The face of the target that concerns us is a stretch of β-sheet edged by loops. It offers greasy isoleucines and a valine, several threonines that can hydrogen-bond, and a generous scattering of positively charged arginine and lysine. The target is a ubiquitin-like domain-containing protein from Nitrososphaerota, and the binder is a nanobody, a single antibody domain that reaches its target mostly through three loops, CDR1, CDR2 and CDR3. Every structure and every binding outcome here is computed; none is measured.

Target sequence: MKIRIVPAIGGGSPIELEVSPNTTIGAIRAKVCAMKKLPPDTTRLTFRGRALKDTETLESIGAQDGDKLILITRTVGG
Starting binder sequence: QVQLVESGGGSVQPGGSLRLSCVVSGYTSSIDQVGWFRQVPGKGLEWVSGIYWDDGRAYYADSVKGRFTISQDNAKNTVYLQMNSLKPEDTAMYYCAAVDTSGSWDDAQLYWGKGTQVTVSS

The predicted pose of the binder on its target:
């Protein structure tokens, strides 16, 4: 299934990923952090307004092909 | 719960200016950041600008740098987006969004406003 990762503050361009529905949120977040060179502990993925736990899957959160996840990052010191 | 109300949208000619407002209410003491996103029908959601609530650091998408300015008035729990030198490609529904940590980053939630339309046309 295709999903789009839309970064919030400072995250740059959206990322499109093709992944299986049983892919964990933790795996997606790790891949996105590697691509964006972000420390994983500064990020969260959200879906329909809710922050996601790394143990959840795309299937378990009800994501469908073409859906968007928002990548949020907390404040990074100066 | 956090609530967001946008205002200030409208129609302007190219080169014009608008100022959007986003009033944040509810439990605002746990807000980490507030940002603006926009969406053109049939296209993806695009991040525009954001501001960190506690220190006021502001960030911008490359497409709006130098033209848009985000600011905050914490006494009024309001974030502004000053949009100058508007172009037809800035036409979109503009959404305000806030990250609320509720005391823990692990419990962070993203809240959205209903949006305000900006139309830039001759």
């Amino acid at each position: 299934m295709k999903i789009r990762i839309v970064p919030a503050i400072g995250g740059g361009s959206p990322i499109e990923l093709e992944v299986s529905p049983n892919t964990t949120i933790g795996a997606i977040r790790a891949k996105v952090c590697a691509m964006k060179k972000l420390p994983p502990d500064t990020t969260r993925l959200t879906f329909r307004g809710r922050a996601l736990k790394d143990t959840e899957t795309l299937e378990s959160i009800g994501a469908q092909d073409g859906d968007k996840l928002i990548l949020i990052t907390r404040t990074v010191g100066g | 719960q956090v609530q967001l109300v946008e205002s200030g949208g409208g129609s302007v000619q190219p080169g014009g200016s608008l100022r959007l407002s986003c009033v944040v209410s509810g439990y605002t003491s746990s807000i980490d950041q507030v940002g603006w996103f926009r969406q053109v029908p049939g296209k993806g959601l695009e991040w525009v600008s954001g501001i960190y609530w506690d220190d006021g650091r502001a960030y911008y998408a490359d497409s709006v740098k130098g033209r848009f300015t985000i600011s905050q008035d914490n006494a009024k729990n309001t974030v502004y987006l000053q949009m100058n030198s508007l172009k037809p490609e800035d036409t979109a529904m503009y959404y305000c969004a806030a990250v609320d940590t509720s005391g823990s980053w692990d419990d962070a939630q993203l809240y959205w406003g209903k949006g305000t339309q900006v139309t830039v046309s001759s």

Residues are numbered sequentially along each chain. On the target, Ile9 sits in a loop, Thr46, Ile70 and Ile72 lie on strands, and Arg44 and Arg74 supply positive charge nearby. The starting binder has no reliable modelled placement on this surface, so its contacts cannot be described. Each round tests substitutions on the incumbent, the best design so far.

The first round makes two substitutions in the binder: Tyr52 to Gln in CDR2 and Leu110 to Tyr in CDR3. What the old residues touch is unknown. With both changes made, target binding is predicted to be diminished, and the starting design stays the incumbent. The variant has no dependable placement either, so the contacts offer no reason.

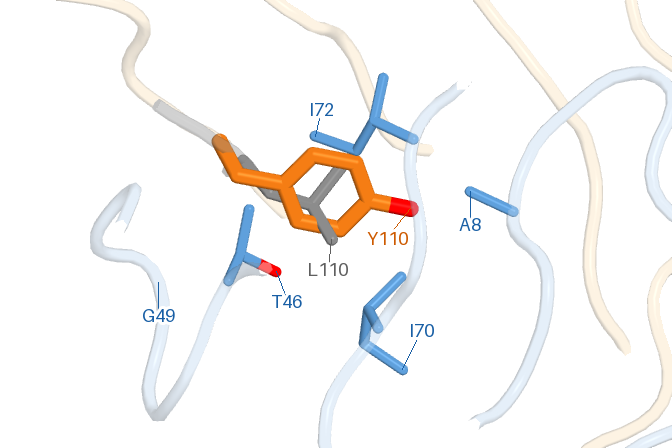
Leu110 to Tyr on the binder, old side chain gray and new one orange, with target residues Ala8, Thr46, Gly49, Ile70 and Ile72 in blue. Throughout, dashed lines are the polar contacts of just the one model drawn; the description keeps to bonds found in a majority of the models.

Next come Asp32 to Thr in CDR1 and Ile51 to Val in CDR2, again from an incumbent whose contacts are unresolved. The binder is now predicted to bind the target less readily, and neither substitution is kept. The placement remains unclear, and the cause with it.

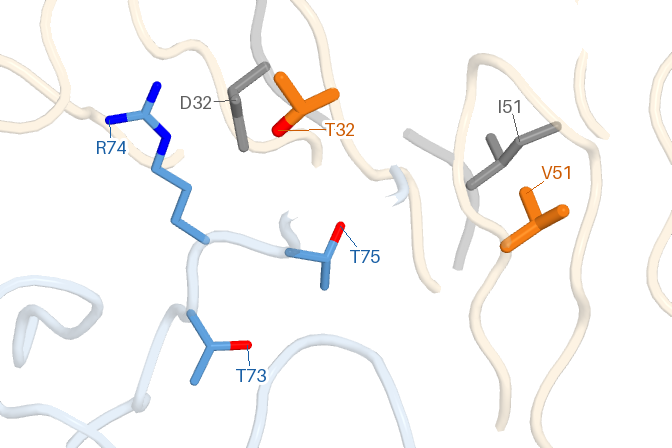
Asp32 to Thr and Ile51 to Val on the binder, with target residues Thr73, Arg74 and Thr75.

The third round changes three CDR3 residues: Trp105 to Leu, Asp106 to Glu and Gln109 to Arg. Their earlier contacts are likewise unknown. Against the target, this variant is predicted to perform better than the incumbent, and all three substitutions carry forward. A clear placement now appears: Leu105 packs against target Thr42, Thr43, Ile72 and Arg74, Glu106 forms a salt bridge with Arg44, and Arg109 lightly meets Gly49 and Arg50. Opposite charges at Arg44 plausibly help, though the three changes cannot be separated.

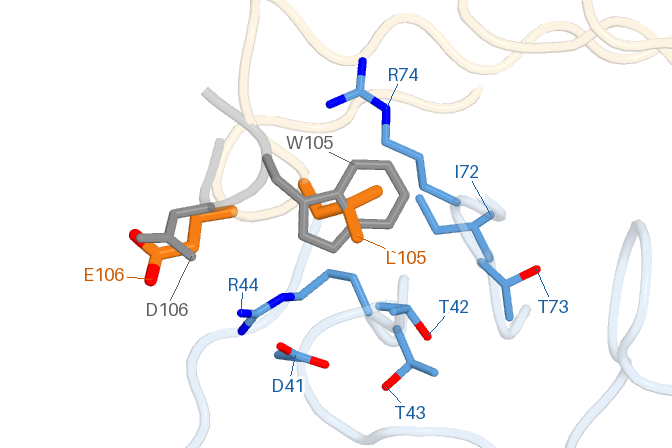
Trp105 to Leu and Asp106 to Glu on the binder, with target residues including Thr42, Thr43, Arg44, Ile72 and Arg74.

Now Ala108 to Val and Leu110 to Ile, both in CDR3. In the incumbent, Ala108 pairs backbone to backbone with target Ala51; Leu110 does the same with Gly49 and also packs on Gly49 and Ile70. The interaction is predicted to lose much of its strength, and the incumbent stands. Neither new residue has a dependable placement. Extra bulk at 108 may disturb the backbone pairing, but the pair of changes leaves this open.

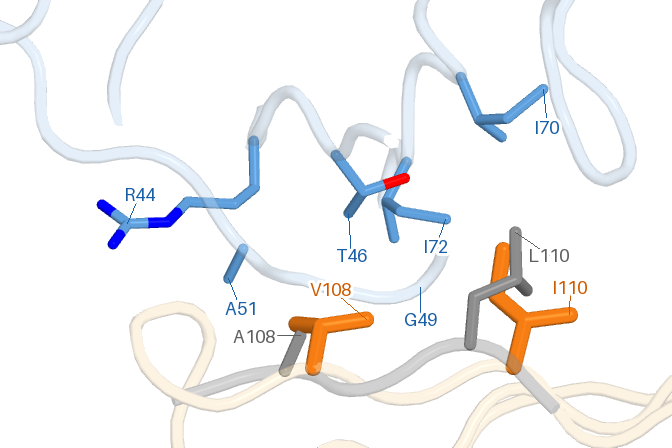
Leu110 to Ile and Ala108 to Val on the binder, with target residues including Thr46, Gly49, Ala51 and Ile70.

The next round makes one substitution, Gln33 to Asn in CDR1. Gln33 packs on target Ile9, and its side chain hydrogen-bonds to the backbone of Thr73. With Asn in its place, target binding is predicted to be greatly diminished, and Gln33 stays. The variant's placement is lost. Asn is shorter by one carbon unit, so it may fail to keep both contacts at once.

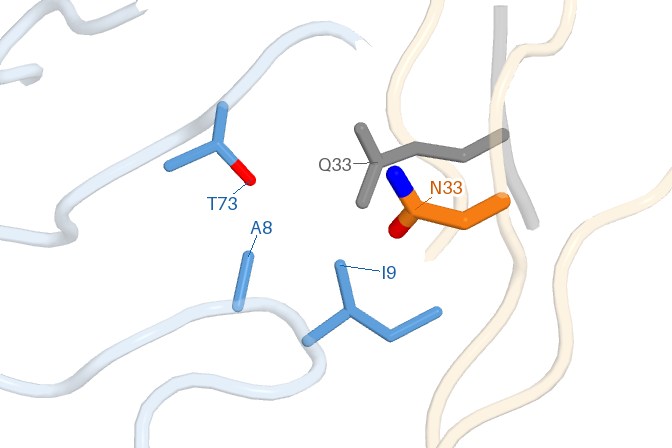
Gln33 to Asn on the binder, with target residues Ala8, Ile9 and Thr73.

Asp107 to Tyr, in CDR3, is also tested alone. Asp107 has no steady contact with the target. The binder is now predicted to bind the target more readily, and Tyr107 joins the incumbent. Yet the new ring only grazes target Ala51, while Leu105 gives up its packing on Ile72. The credit belongs to this substitution, but the contacts do not explain it.

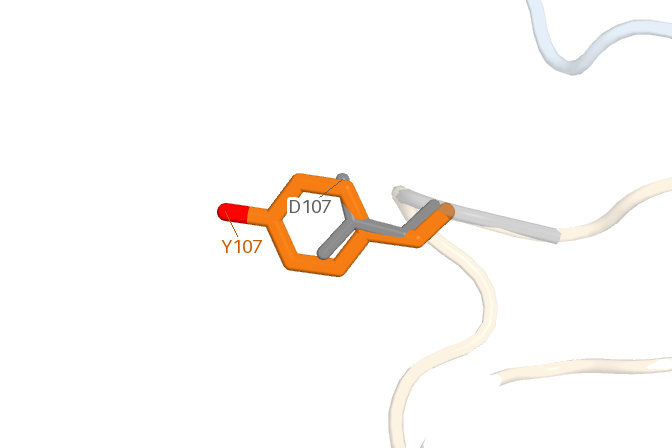
Asp107 to Tyr on the binder, with no target residue close enough to be drawn.

Arg57 to Ser, in CDR2, follows. Arg57 hydrogen-bonds through its side chain to the backbone of target Thr75 and packs on Gly77, although it also lies near the like-charged Arg74. Against the target, the Ser variant is predicted to perform far worse than the incumbent, so Arg57 remains. No clear placement survives. Serine is probably too short to replace arginine's reach, a loss that seems to outweigh any relief from repulsion.

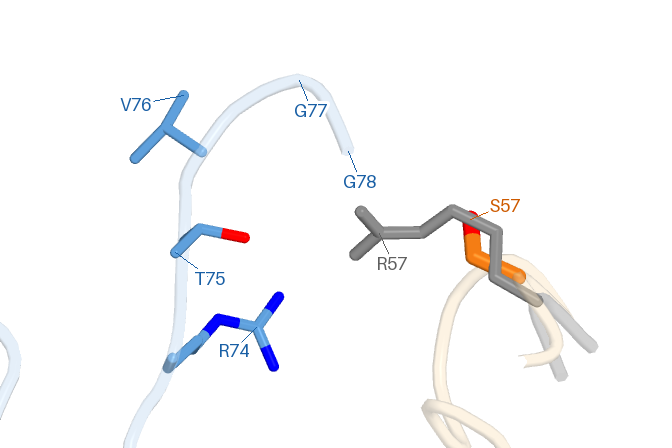
Arg57 to Ser on the binder, with target residues Arg74, Thr75, Val76, Gly77 and Gly78.

Three CDR3 residues change next: Leu105 to Phe, Glu106 to Asp and Arg109 to Gln. Leu105 packs on target Thr42, Thr43 and Arg74; Glu106 lightly touches Arg44 and Ala51; Arg109 does the same with Gly49 and Arg50. The interaction is predicted to lose strength, and the incumbent is retained. Phe105 actually touches more residues, adding Arg44, Ile72 and Thr73, and Asp106 forms a salt bridge with Arg44. Elsewhere, however, Asp32 and Tyr52 lose their packing on Arg74. One possible reading is that the larger ring gains local contact at a cost to the other loops.

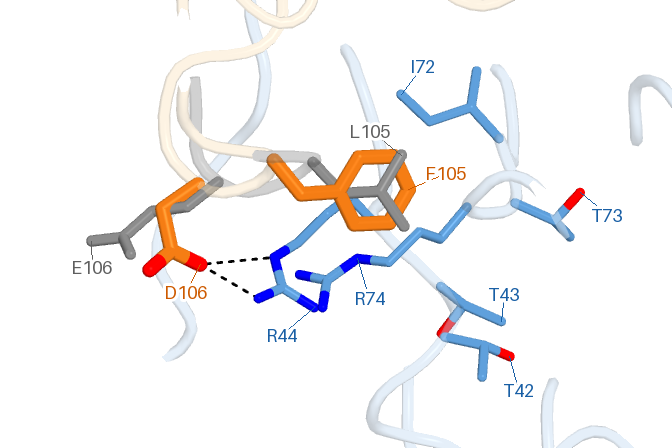
Leu105 to Phe and Glu106 to Asp on the binder, with target residues including Thr42, Thr43, Arg44, Ile72 and Arg74.

Tyr59 to Leu in CDR2 is paired with Arg109 to Lys in CDR3. Tyr59 packs on target Ile9, and Arg109 brushes Gly49 and Arg50. With the pair in place, target binding is predicted to be greatly diminished, and neither change is kept. Leu59 still packs on Ile9, Lys109 grazes only Gly49, and Trp47 even gains a side-chain hydrogen bond to the backbone of Ala8. These contacts do not account for so large a drop.

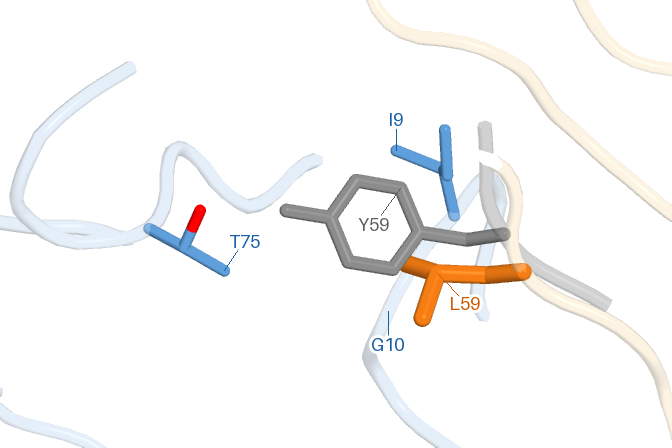
Tyr59 to Leu on the binder, with target residues Ile9, Gly10 and Thr75.

Val99 to Ile and Leu110 to Val come together in CDR3. Val99 packs on target Ile72; Leu110 packs on Thr46, Ile70 and Ile72 and keeps its backbone pairing with Gly49. The binder is now predicted to bind the target more readily, and both substitutions carry forward. Ile99 still packs on Ile72, while Val110 keeps Thr46 and the Gly49 pairing but drops both isoleucines. Gln33 also loses its hydrogen bond to Thr73. The slightly larger Ile99 may fill the greasy patch better, but the pair shares the credit.

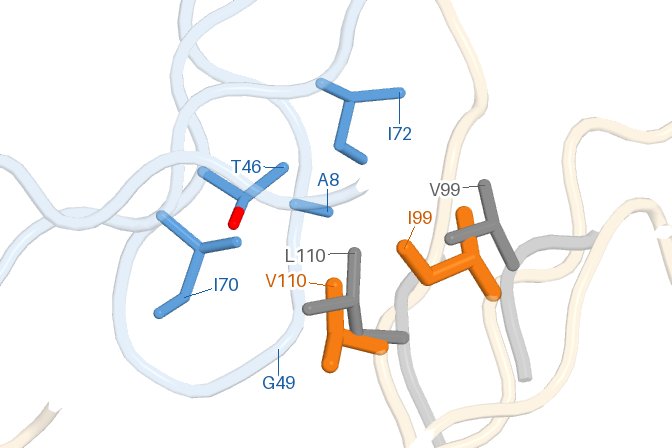
Leu110 to Val and Val99 to Ile on the binder, with target residues Ala8, Thr46, Gly49, Ile70 and Ile72.

Now Gln33 to Trp, Leu105 to Phe and Val110 to Leu. Gln33 packs on target Ile9, Leu105 on Thr42, Thr43, Arg44 and Ile72, and Val110 on Thr46, with its backbone paired to Gly49. Against the target, the triple variant is predicted to perform far worse than the incumbent, which stays. Trp33 adds Ala8, Phe105 adds Thr73 and Arg74, and Leu110 swaps Thr46 for Gly49 and Ile70. More contact does not mean stronger predicted binding here; perhaps the two large rings crowd the interface.

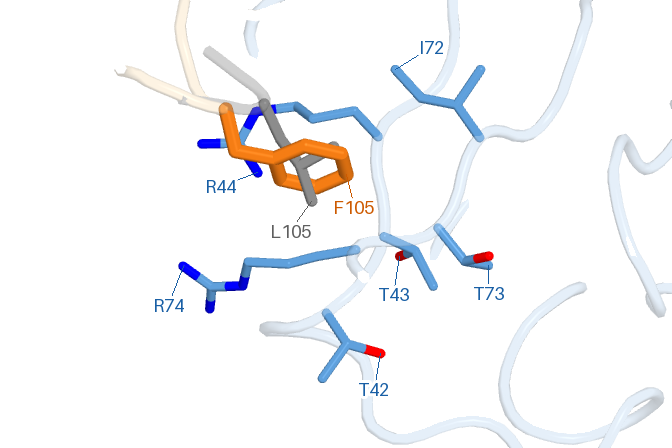
Leu105 to Phe on the binder, with target residues including Thr42, Thr43, Arg44, Ile72 and Arg74.

Gly50 to Glu and Tyr59 to Thr in CDR2 join Tyr107 to Lys in CDR3. Gly50 lightly touches target Ile9, Tyr59 packs on it, and Tyr107 grazes Ala51. The interaction is predicted to lose much of its strength, and nothing carries forward. None of the new residues has a clear placement. A charged Glu beside greasy Ile9 is a likely misfit, though its share of the loss is unknown.

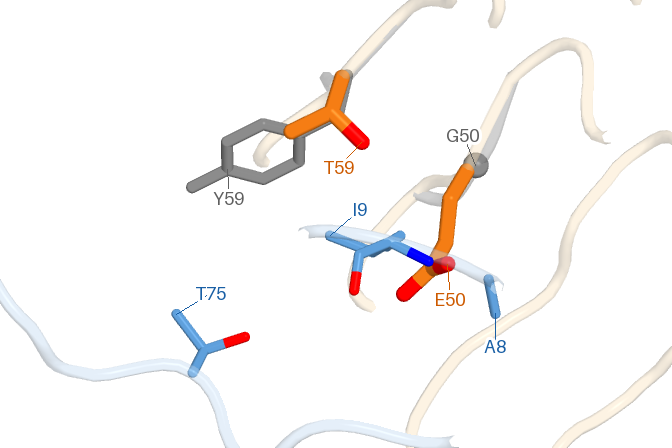
Tyr59 to Thr and Gly50 to Glu on the binder, laid onto the earlier design's pose, with target residues Ala8, Ile9 and Thr75.

Two CDR3 residues shrink next: Leu105 to Ser and Ala108 to Gly. Leu105 packs on target Thr42, Thr43, Arg44 and Ile72, and Ala108 pairs with Ala51 through the backbone. With both cut back, target binding is predicted to be greatly diminished, and the incumbent stands. The placement is lost. Small, polar serine cannot supply leucine's greasy packing, and glycine may loosen the loop; the two effects are not separated.

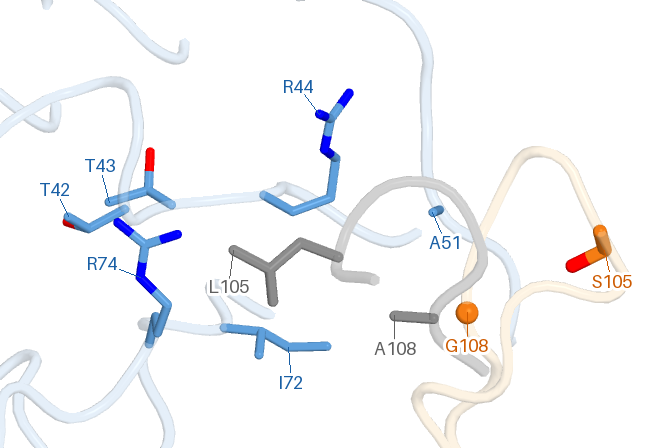
Leu105 to Ser and Ala108 to Gly on the binder, laid onto the earlier design's pose, with target residues including Thr42, Thr43, Arg44 and Ala51.

Tyr59 to Leu returns, this time with Glu106 to Phe. Tyr59 packs on target Ile9, and Glu106 lightly touches Arg44 and Ala51. The binder is now predicted to bind the target less readily, and both changes are dropped. Leu59 keeps Ile9, and Phe106 packs on Arg44. Phe cannot offer the negative charge that Glu holds near this arginine, which may matter.

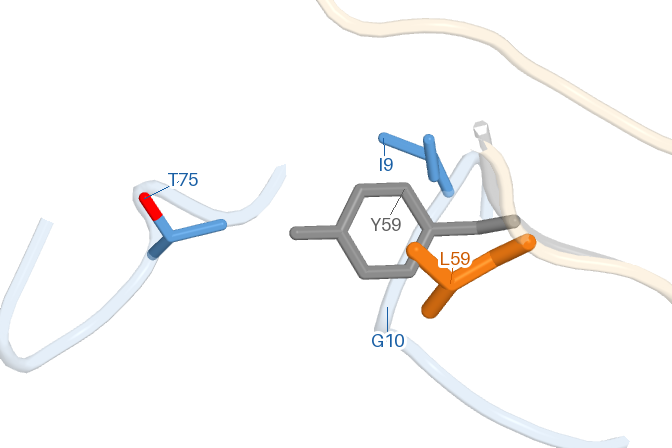
Tyr59 to Leu on the binder, with target residues Ile9, Gly10 and Thr75.

Gln33 to Asn also returns, now alongside Tyr59 to Arg. Both old residues pack on target Ile9. Against the target, this variant is predicted to perform better than the incumbent, and both substitutions carry forward. Asn33 and Arg59 each still pack on Ile9. Gln33 had already lost its hydrogen bond to Thr73, so Asn may have less to forfeit than when it was tried alone. What Arg59 contributes is not isolated.

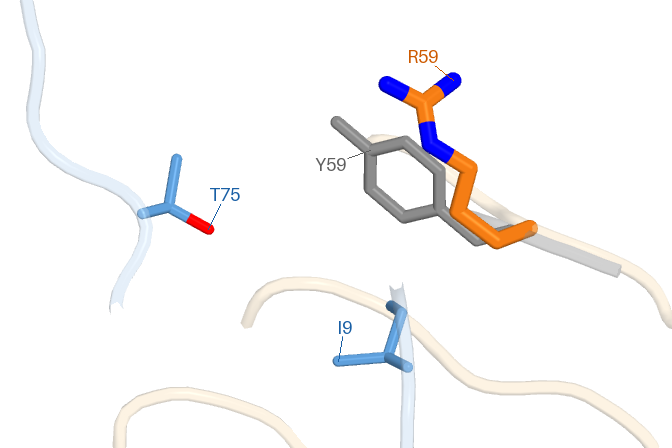
Tyr59 to Arg on the binder, with target residues Ile9 and Thr75.

Thr101 to Met and Val110 to Asp, both in CDR3, come next. Thr101 only brushes target Arg74; Val110 packs on Thr46 and Ile72, with its backbone paired to Gly49. The interaction is predicted to gain strength over the incumbent, and both changes are kept. Met101 packs on Arg74, and Asp110 hydrogen-bonds to Thr46 while keeping the Gly49 pairing. Longer Met and polar Asp plausibly suit these neighbors, though the credit is shared.

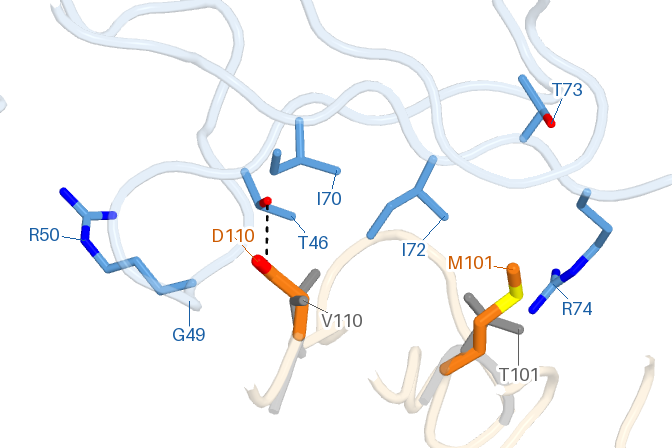
Val110 to Asp and Thr101 to Met on the binder, with target residues including Thr46, Gly49, Ile72 and Arg74.

Ile51 to Tyr in CDR2 is combined with Gly103 to Asp in CDR3. Ile51 lightly touches target Ile9, and Gly103 grazes Arg74. With both in place, target binding is predicted to be greatly diminished, and the incumbent is unchanged. No dependable placement remains. Tyrosine's bulk may not fit at 51; the opposite charge that Asp103 brings toward Arg74 evidently does not rescue the pair.

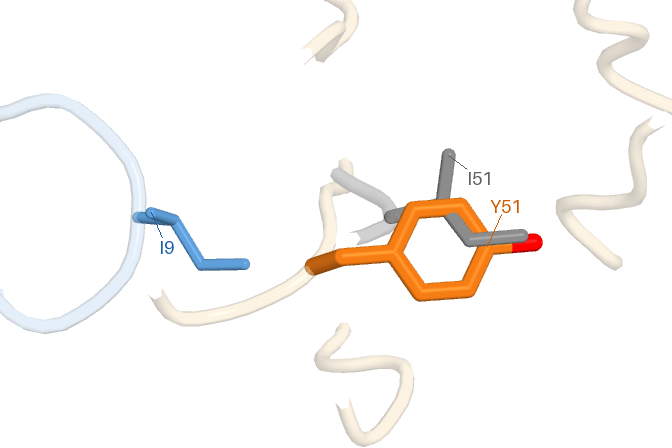
Ile51 to Tyr on the binder, laid onto the earlier design's pose, with target residue Ile9.

Finally, Asp110 to Ile stands alone. Asp110 hydrogen-bonds to target Thr46, packs on Gly49 and pairs with it through the backbone. The binder is now predicted to bind the target less readily, and Asp110 stays. Ile110 packs on Thr46, Ile70 and Ile72 and keeps the backbone pairing, but it cannot make the side-chain hydrogen bond. That loss may outweigh the added greasy contact.

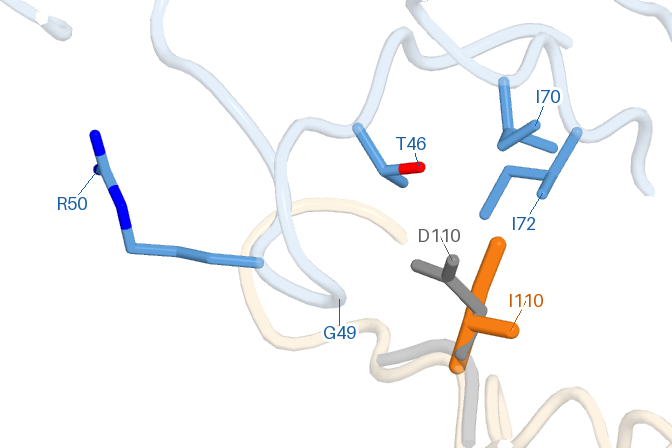
Asp110 to Ile on the binder, with target residues Thr46, Gly49, Arg50, Ile70 and Ile72.

The overall best is therefore the design that gained Met101 and Asp110, and it is predicted to bind far better than the starting design.

Final binder sequence: QVQLVESGGGSVQPGGSLRLSCVVSGYTSSIDNVGWFRQVPGKGLEWVSGIYWDDGRARYADSVKGRFTISQDNAKNTVYLQMNSLKPEDTAMYYCAAIDMSGSLEYARDYWGKGTQVTVSS

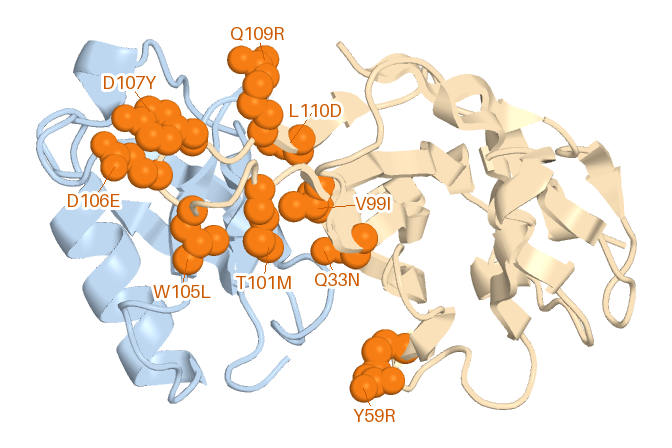
The whole final complex, with the target pale blue, the binder pale orange and the side chains that differ from the start shown as orange spheres.

What does this target want from a binder? The predictions favor a CDR3 that carries much of the interface. At 105, a mid-sized greasy side chain suits the threonines and Arg44: Leu stays, Ser appears in a much weaker variant, and Phe touches more without helping in either combination. At 110, Asp is favored over Ile in a direct comparison, with Thr46 as its partner. Ala108 is best left alone, since both variants altering it fare far worse, though never by that change alone. Ile99 and Met101 offer greasy reach toward Ile72 and Arg74, and Glu106 keeps negative charge near Arg44. Tyr107 is favored over Asp for reasons the contacts do not show.

Around target Ile9, the predictions favor side chains that pack without crowding: Asn33, Tyr52, Arg59 and the framework's Trp47. Asn33 depends on context, having failed alone before succeeding beside Arg59. Framework Leu45 adds packing on Val6 and Lys68. Arg57 mattered when tested, though it is not among the final contacts. The things to avoid are bulk or charge pushed into CDR2 at 50 and 51, cutting back side chains that do the packing, and counting contacts as if each one were a gain.